The target is the phage QLRG family DNA packaging protein from Ligilactobacillus.

Target sequence: MAVSLETLKDSLRVDDTVDDELLTGYLDAASSFIMNAVGADDASYYDNNGRFDTAVLALASTYYMYRMTAFTGSVTTINATMNSLIGQMRGEVAALEESQYKPDEG

Starting minibinder, the first template: SNMSKKDALAEIDALREKLKHPEKLSPGGQEAALTVIAFVLANSDIPPEKKEEILKKVRKVAKKPPSKETAKEIEEILDELEEEVRKS

Here is the predicted structure of the unmutated complex.
Amino acid sequence: MAVSLETLKDSLRVDDTVDDELLTGYLDAASSFIMNAVGADDASYYDNNGRFDTAVLALASTYYMYRMTAFTGSVTTINATMNSLIGQMRGEVAALEESQYKPDEG
Amino acid sequence: SNMSKKDALAEIDALREKLKHPEKLSPGGQEAALTVIAFVLANSDIPPEKKEEILKKVRKVAKKPPSKETAKEIEEILDELEEEVRKS
Repeated sequence: MAVSLETLKDSLRVDDTVDDELLTGYLDAASSFIMNAVGADDASYYDNNGRFDTAVLALASTYYMYRMTAFTGSVTTINATMNSLIGQMRGEVAALEESQYKPDEG
Repeated sequence: SNMSKKDALAEIDALREKLKHPEKLSPGGQEAALTVIAFVLANSDIPPEKKEEILKKVRKVAKKPPSKETAKEIEEILDELEEEVRKS
């Protein structure tokens, strides 16, 4: 498991359990988004991956902060750090896939 | 620094994967999905009147408890969002 609920709660300074389901949903959404945006053919790329963990934590935290305004039309742009981490992971994946032939991925 | 078309489409696909199992959709999970849709919408290059149209649908679903019906409504919102992202 990359980013735990406890890690996210610590980062956000959330001390109760009121939003546990919501925060778990944000972690799931953030993990899925980053994985799809990076597009690694081998899912093990994300295991024990500090860059992935950092991106997931950042995005999930952004969703949580954004929830206050999500349905009123106020905007918070995706931050530059998030885009940088995605780009770095895409580059890393491309290099790994070039060095590791992947016969089953098409 | 806004969300690229490719990234927005990847987010939509990720949300669709979650909705393949509507029986697992919890109140927190539904709220999370709707927040993510609103976030993608806010960071996409879509005409303001279309953004407001989609947000109205998001707000309507947000008032309902999760169900197979809300999962279908969210899928329809994702279809509309994808269409607008591809046109942008």

Structures and binding changes alike are computed by a model that evaluates predicted interfaces, not measured.

## Mutant 1

In D7Y/V36Y/R59I, the binder gives up Asp7, which lies against target Phe33 and pairs with Arg90, Val36, which meets target Tyr63, and Arg59, which contacts target Phe71. Predicted affinity decreases sharply, and the template stays. No reliable pose emerges. The tyrosines may crowd the interface, but the changes cannot be separated here.

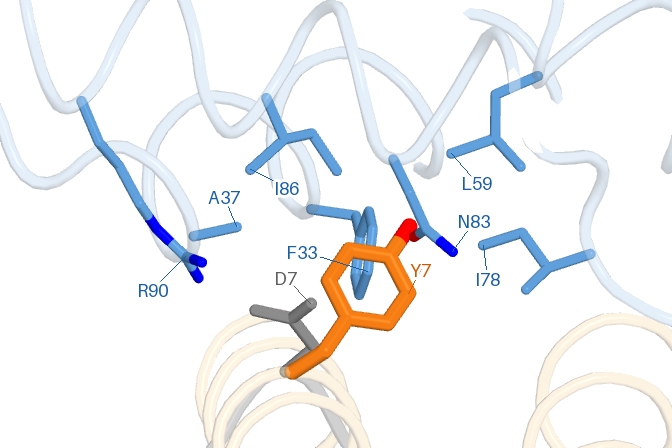
D7Y laid onto the template's pose, with the old side chain gray, the new one orange, and target residues including Phe33 and Arg90 blue. The close-ups each come from a single predicted structure, whose polar contacts are dashed; the text goes by what most predictions agree on, which may be fewer bonds.

## Mutant 2

R59I alone replaces the helix 3 arginine that rests on target Phe71 and hydrogen bonds to its backbone. Predicted affinity decreases, so Arg59 remains. The binder's placement is uncertain, though isoleucine's inability to donate that side-chain bond is a plausible cause.

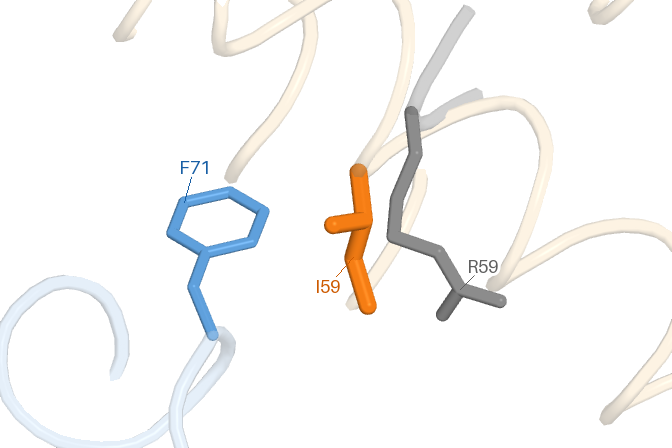
R59I beside target Phe71.

## Mutant 3

A10I/E11F/F39L alters binder Ala10, which contacts target Asn36, and Glu11, which touches target Phe33 and hydrogen bonds to Tyr63. It also replaces binder Phe39, seated among target Leu59, Thr62, Tyr63, Tyr66 and Ile78. A large decrease in predicted affinity rules the set out. Without a dependable pose, one guess is that leucine fills less of the space that the ring occupies.

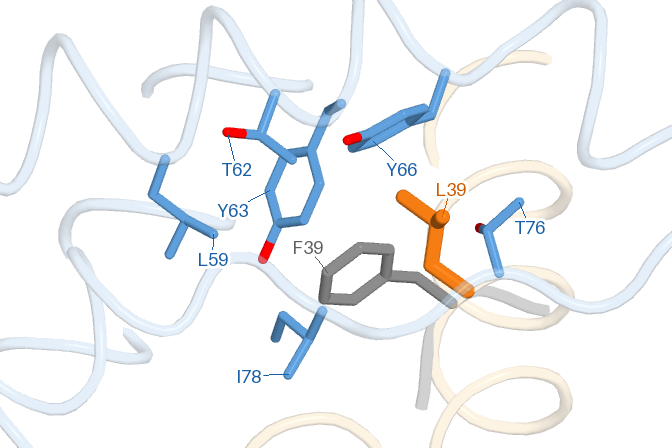
F39L among target Leu59, Thr62, Tyr63, Tyr66 and Ile78.

## Mutant 4

E11D/A14G/K18Y falls along the binder's helix 1, where Glu11 reaches target Phe33 and Tyr63, Ala14 grazes target Ser32 and Asn36, and Lys18 forms a salt bridge with target Asp28. Predicted affinity decreases, and the template is kept. The new contacts are unresolved. Tyrosine's lack of charge, aspartate's shorter reach and glycine's tendency to loosen helices could each contribute.

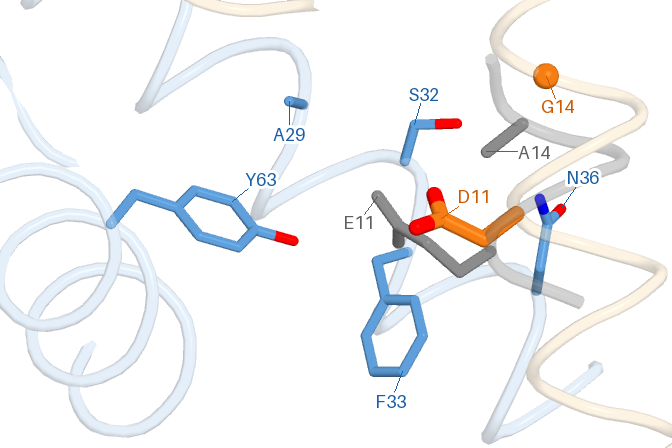
E11D and A14G near target Ser32, Phe33, Asn36 and Tyr63.

## Mutant 5

S1N/E31D/L34K changes binder Ser1, which brushes target Thr77 and Ile78, along with Glu31 and Leu34 of helix 2, which lie on target Leu22 and Phe71 respectively. The mutant is dropped because predicted affinity decreases. Its pose is unclear, but a charged lysine may suit an aromatic neighbour less well than leucine does.

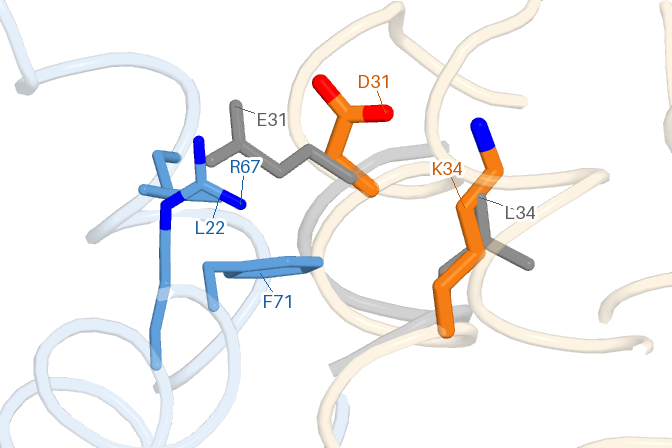
E31D and L34K with target Leu22, Arg67 and Phe71.

## Mutant 6

K6Y/A38I replaces binder Lys6, which has no lasting target contact, and Ala38, whose backbone hydrogen bonds to target Tyr66. Predicted affinity decreases, and neither change is kept. The binder cannot be placed with confidence. A branched isoleucine might obstruct the close approach that the backbone bond needs.

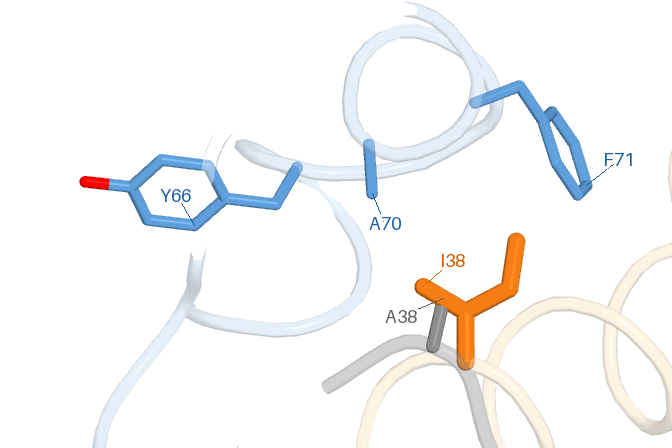
A38I near target Tyr66, Ala70 and Phe71.

## Mutant 7

E17R/G29R puts arginines at binder Glu17, which has no steady partner, and Gly29, which only skims target Glu21. Predicted affinity increases, and this mutant becomes the template.

Binder Arg29 now lies against target Gly25 and forms a salt bridge with Asp28, while binder Arg17 finds no stable contact. Binder Ala10 and Asn43 lose their packing on target Asn36 and Thr77 respectively. The likelier source of the gain is Arg29, whose long, positive side chain reaches an acidic stretch of the target helix, though it is not tested alone.

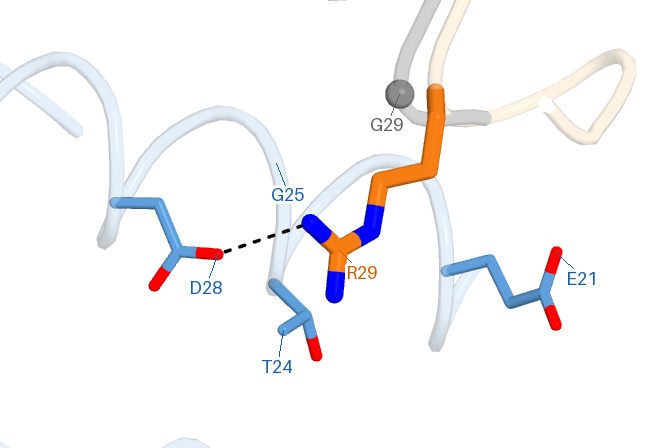
G29R facing target Glu21, Thr24, Gly25 and Asp28.

## Mutant 8

D7N/E11K/A42V changes binder Asp7 and Glu11, both on target Phe33, and binder Ala42, on target Val75. Asp7 also pairs with target Arg90. Predicted affinity decreases steeply, leaving the template as it is. No trustworthy pose results, but removing two acids and adding a lysine may make this face too positive for the target surface around Arg90.

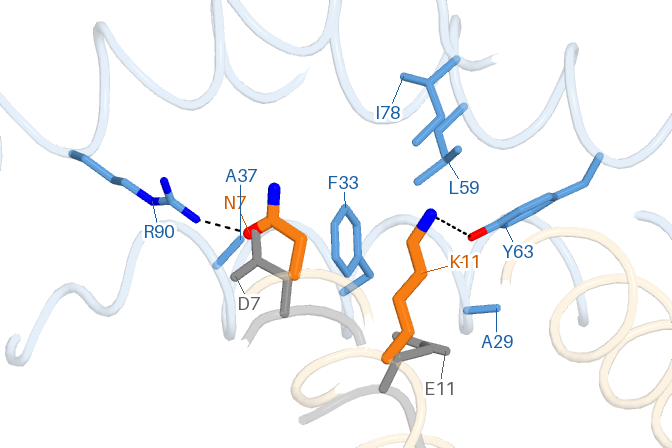
E11K and D7N with target Phe33, Tyr63 and Arg90.

## Mutant 9

A10Y enlarges a helix 1 alanine that, in the current template, makes only glancing contact with target Asn36. The result is an increase in predicted affinity, and Tyr10 joins the template. It packs against target Asn36 and hydrogen bonds to Ser32, while binder Leu55 gains contact with target Val75. The ring probably spans a gap that alanine leaves open, with a hydroxyl suited to the polar surroundings.

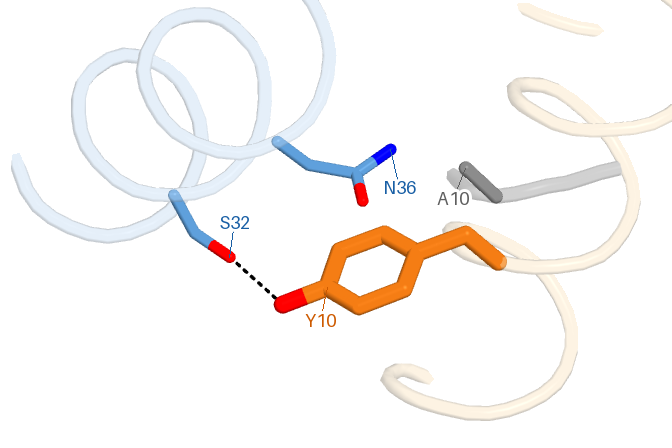
A10Y beside target Ser32 and Asn36.

## Mutant 10

E11H/T35I/A38Q spans the binder's first two helices. Glu11 rests on target Phe33, Thr35 touches target Tyr26 and Tyr63 and hydrogen bonds to the former, and Ala38 just reaches target Ala70. Predicted affinity increases greatly, and all three changes enter the template.

The pose shifts. Binder His11 nestles among target Phe33, Leu59 and Tyr63, hydrogen bonding to the last. Ile35 lies on target Tyr26 and Arg67, and Gln38 packs against target Tyr66 while bonding to it through the binder backbone. Binder Tyr10 trades its bond to target Ser32 for a backbone bond to Asn36 and packing on Phe33 and Ala37. Binder Met3 leaves target Phe33, and Arg29 leaves target Gly25. A closer fit to the target's aromatic residues probably explains the gain, but no single change can be credited.

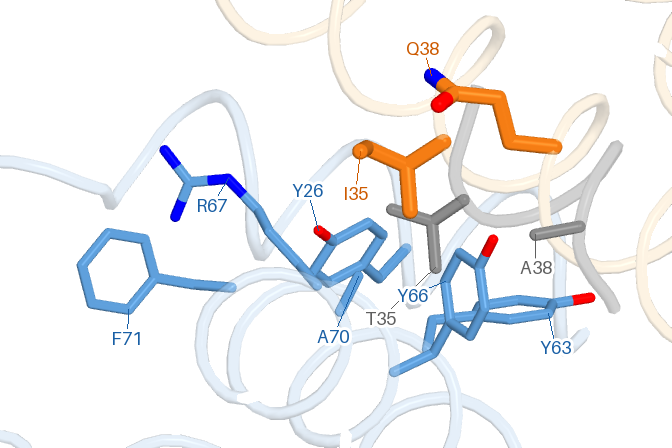
T35I and A38Q with target Tyr26, Tyr63, Tyr66 and Arg67.

## Mutant 11

A32K replaces the helix 2 alanine tucked against target Leu22, Gly25 and Tyr26. Predicted affinity decreases sharply, so Ala32 stays. Although the pose is unresolved, the helices probably approach too closely at the target's glycine to admit a long, charged side chain.

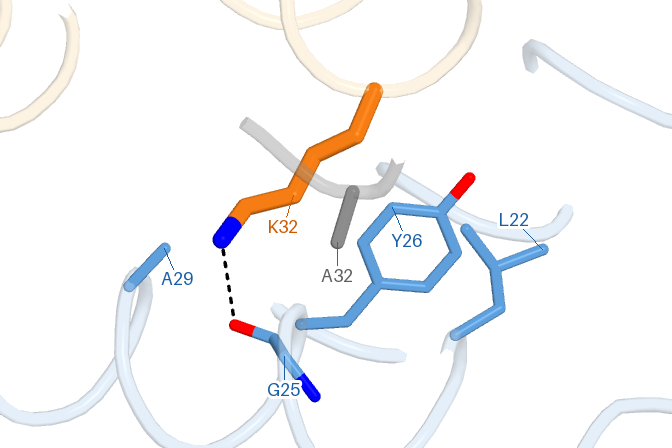
A32K with target Leu22, Gly25, Tyr26 and Ala29.

## Mutant 12

Y10A/R17E/R29K removes binder Tyr10 from target Phe33, Asn36 and Ala37. It also changes binder Arg17, now hydrogen bonded to target Asn36, and Arg29, which now touches target Thr24 and bridges to Glu21 and Asp28. The decrease in predicted affinity is large, and the template stands.

Binder Ala10 keeps only target Phe33, Glu17 has no steady partner, and Lys29 hardly reaches the target's acids. Binder Lys6 also comes near the like charge of target Arg90. Lost ring packing and lost salt bridges probably both matter.

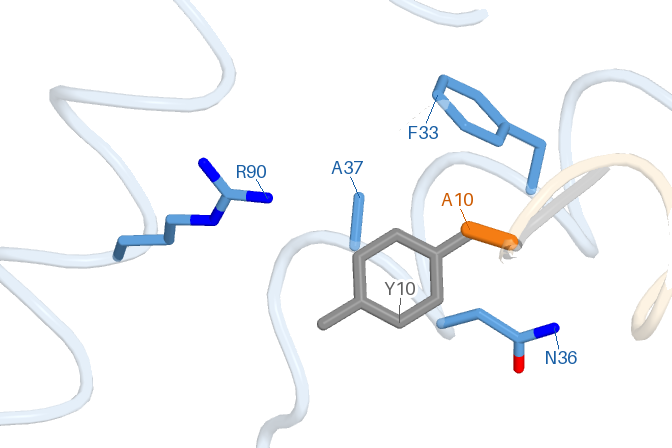
Y10A with target Phe33, Asn36, Ala37 and Arg90.

## Mutant 13

D13S shortens a helix 1 residue that hydrogen bonds to target Asn36. Predicted affinity is essentially unchanged, and the template keeps Asp13. The serine only brushes Asn36, and binder Asp7 loses its salt bridge to target Arg90. Neither interaction seems to add much here, perhaps because water competes for these polar groups.

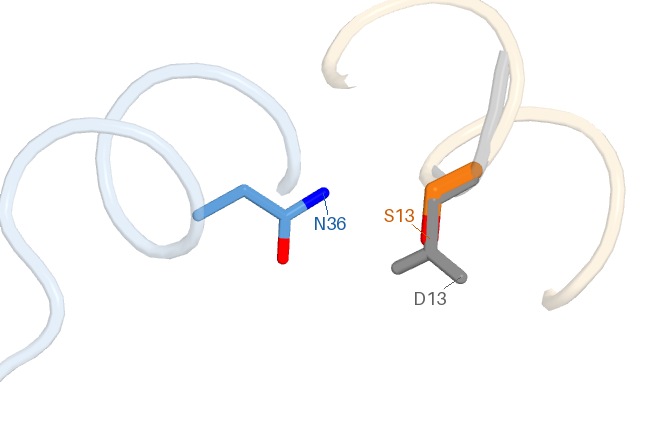
D13S beside target Asn36.

## Mutant 14

R17E restores the binder's original glutamate in place of an arginine bonded to target Asn36. Predicted affinity holds about level, and Arg17 is retained. The glutamate makes no lasting contact, and binder Asp13 also loses its bond to Asn36. This tolerance suggests that mutant 12 suffers mainly at positions 10 and 29.

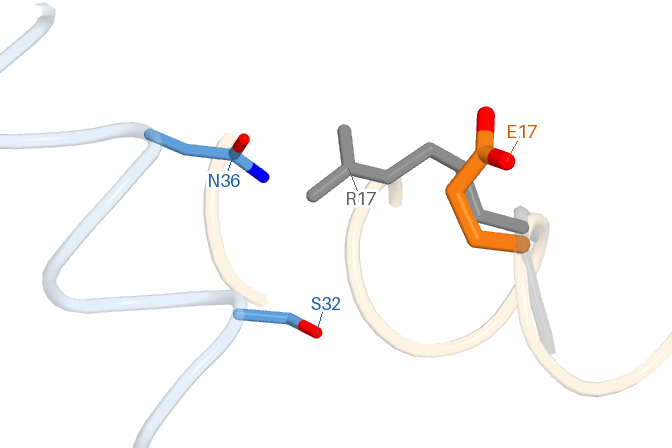
R17E near target Ser32 and Asn36.

## Mutant 15

H11W/Q38F places large aromatics at binder His11, which sits among target Phe33, Leu59 and Tyr63, and at binder Gln38, on target Tyr66. Predicted affinity decreases greatly, and the pair is discarded. No convincing pose is found. Tryptophan may overfill the histidine's site, though the phenylalanine could also be responsible.

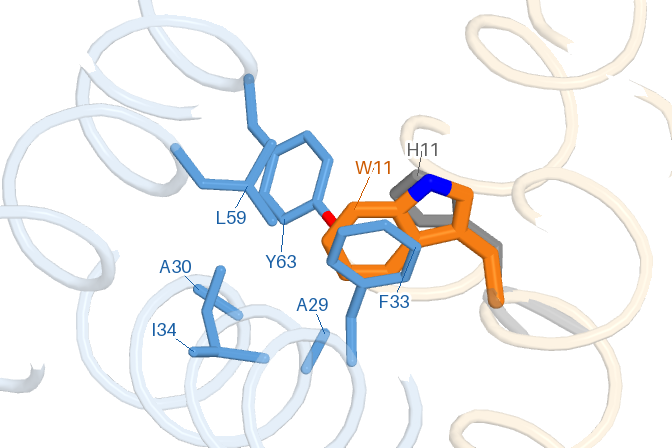
H11W laid onto the template's pose, near target Phe33, Leu59 and Tyr63.

## Mutant 16

F39I exchanges the helix 2 ring that contacts target Thr62, Tyr63 and Tyr66. With a steep decrease in predicted affinity, Phe39 stays. Isoleucine still meets both tyrosines but misses Thr62, while binder Gln38 loses its hold on target Tyr66 and Ala32 parts from target Leu22. Hydrophobicity alone appears insufficient, and the flat ring may help seat the whole helix.

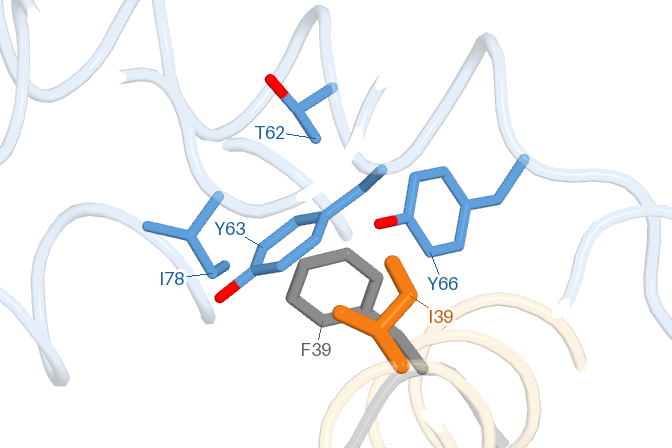
F39I with target Thr62, Tyr63, Tyr66 and Ile78.

## Mutant 17

Q38I replaces the binder glutamine that engages target Tyr66 through packing and a backbone hydrogen bond. Predicted affinity decreases strongly, and the change is not kept. Ile38 scarcely meets Tyr66 and binder His11 loses target Leu59, although binder Phe39 and Ala42 gain target Leu59 and Val75 respectively. Branching next to the backbone may hold Tyr66 away, which would also fit mutant 6.

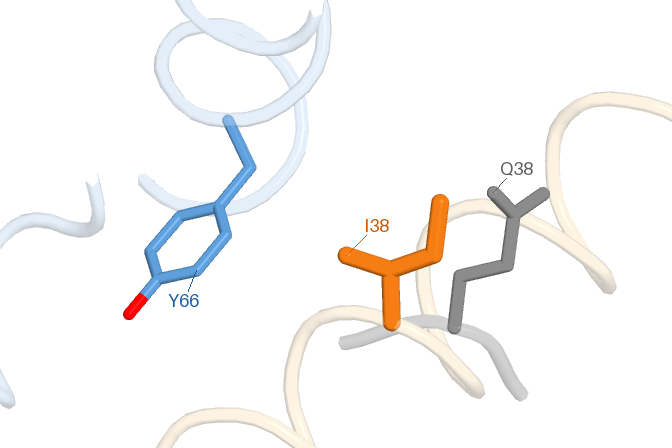
Q38I beside target Tyr66.

## Mutant 18

Y10A/I35F shrinks binder Tyr10, which covers target Phe33, Asn36 and Ala37, and enlarges binder Ile35, on target Tyr26 and Arg67. A large decrease in predicted affinity follows, and the template is retained.

Phe35 adds target Tyr63 and Tyr66, but Ala10 keeps only target Phe33 and the backbone bond to Asn36. Binder His11 loses packing on target Leu59 and Tyr63, Arg29 loses target Glu21, and Lys6 nears target Arg90. The new ring's contacts apparently fail to offset these disturbances, which either change could cause.

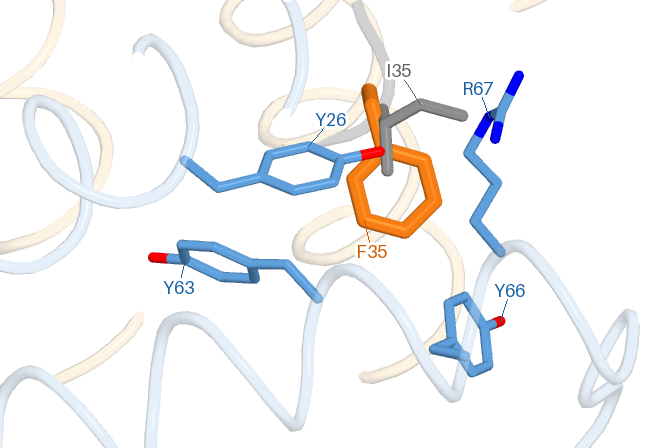
I35F among target Tyr26, Tyr63, Tyr66 and Arg67.

## Final design

Mutant 10 is the best overall, with predicted affinity far above the start and a confidently modelled interface. It carries A10Y/E11H/E17R/G29R/T35I/A38Q.

Final sequence: SNMSKKDALYHIDALRRKLKHPEKLSPGRQEAALIVIQFVLANSDIPPEKKEEILKKVRKVAKKPPSKETAKEIEEILDELEEEVRKS

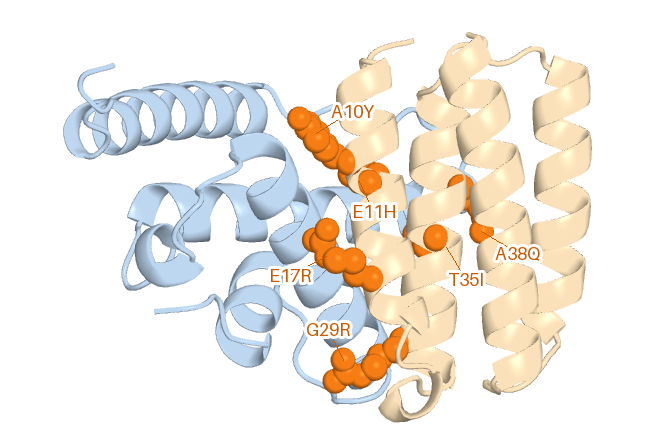
The final complex, with the target pale blue, the binder pale orange and the side chains that differ from the start as orange spheres.

The predictions favor a binder whose first two helices fit closely around target Tyr26, Phe33, Tyr63 and Tyr66. Single changes support tyrosine at binder position 10, small alanine at 32, glutamine over isoleucine at 38 and phenylalanine at 39. Evidence from combined changes adds histidine at 11 for compact packing with a hydrogen bond, isoleucine at 35, and arginine at 29 to reach target Glu21 and Asp28.

Binder positions 13 and 17 look tolerant, despite their hydrogen bonds. The predictions disfavor lysine at 32, isoleucine at 38 or 39 and, in the starting design, isoleucine at 59. Less directly, they argue against replacing Asp7 or putting phenylalanine, tryptophan or lysine at 11. Across this aromatic surface, they favor side chains of matching shape over those that are merely larger or more hydrophobic.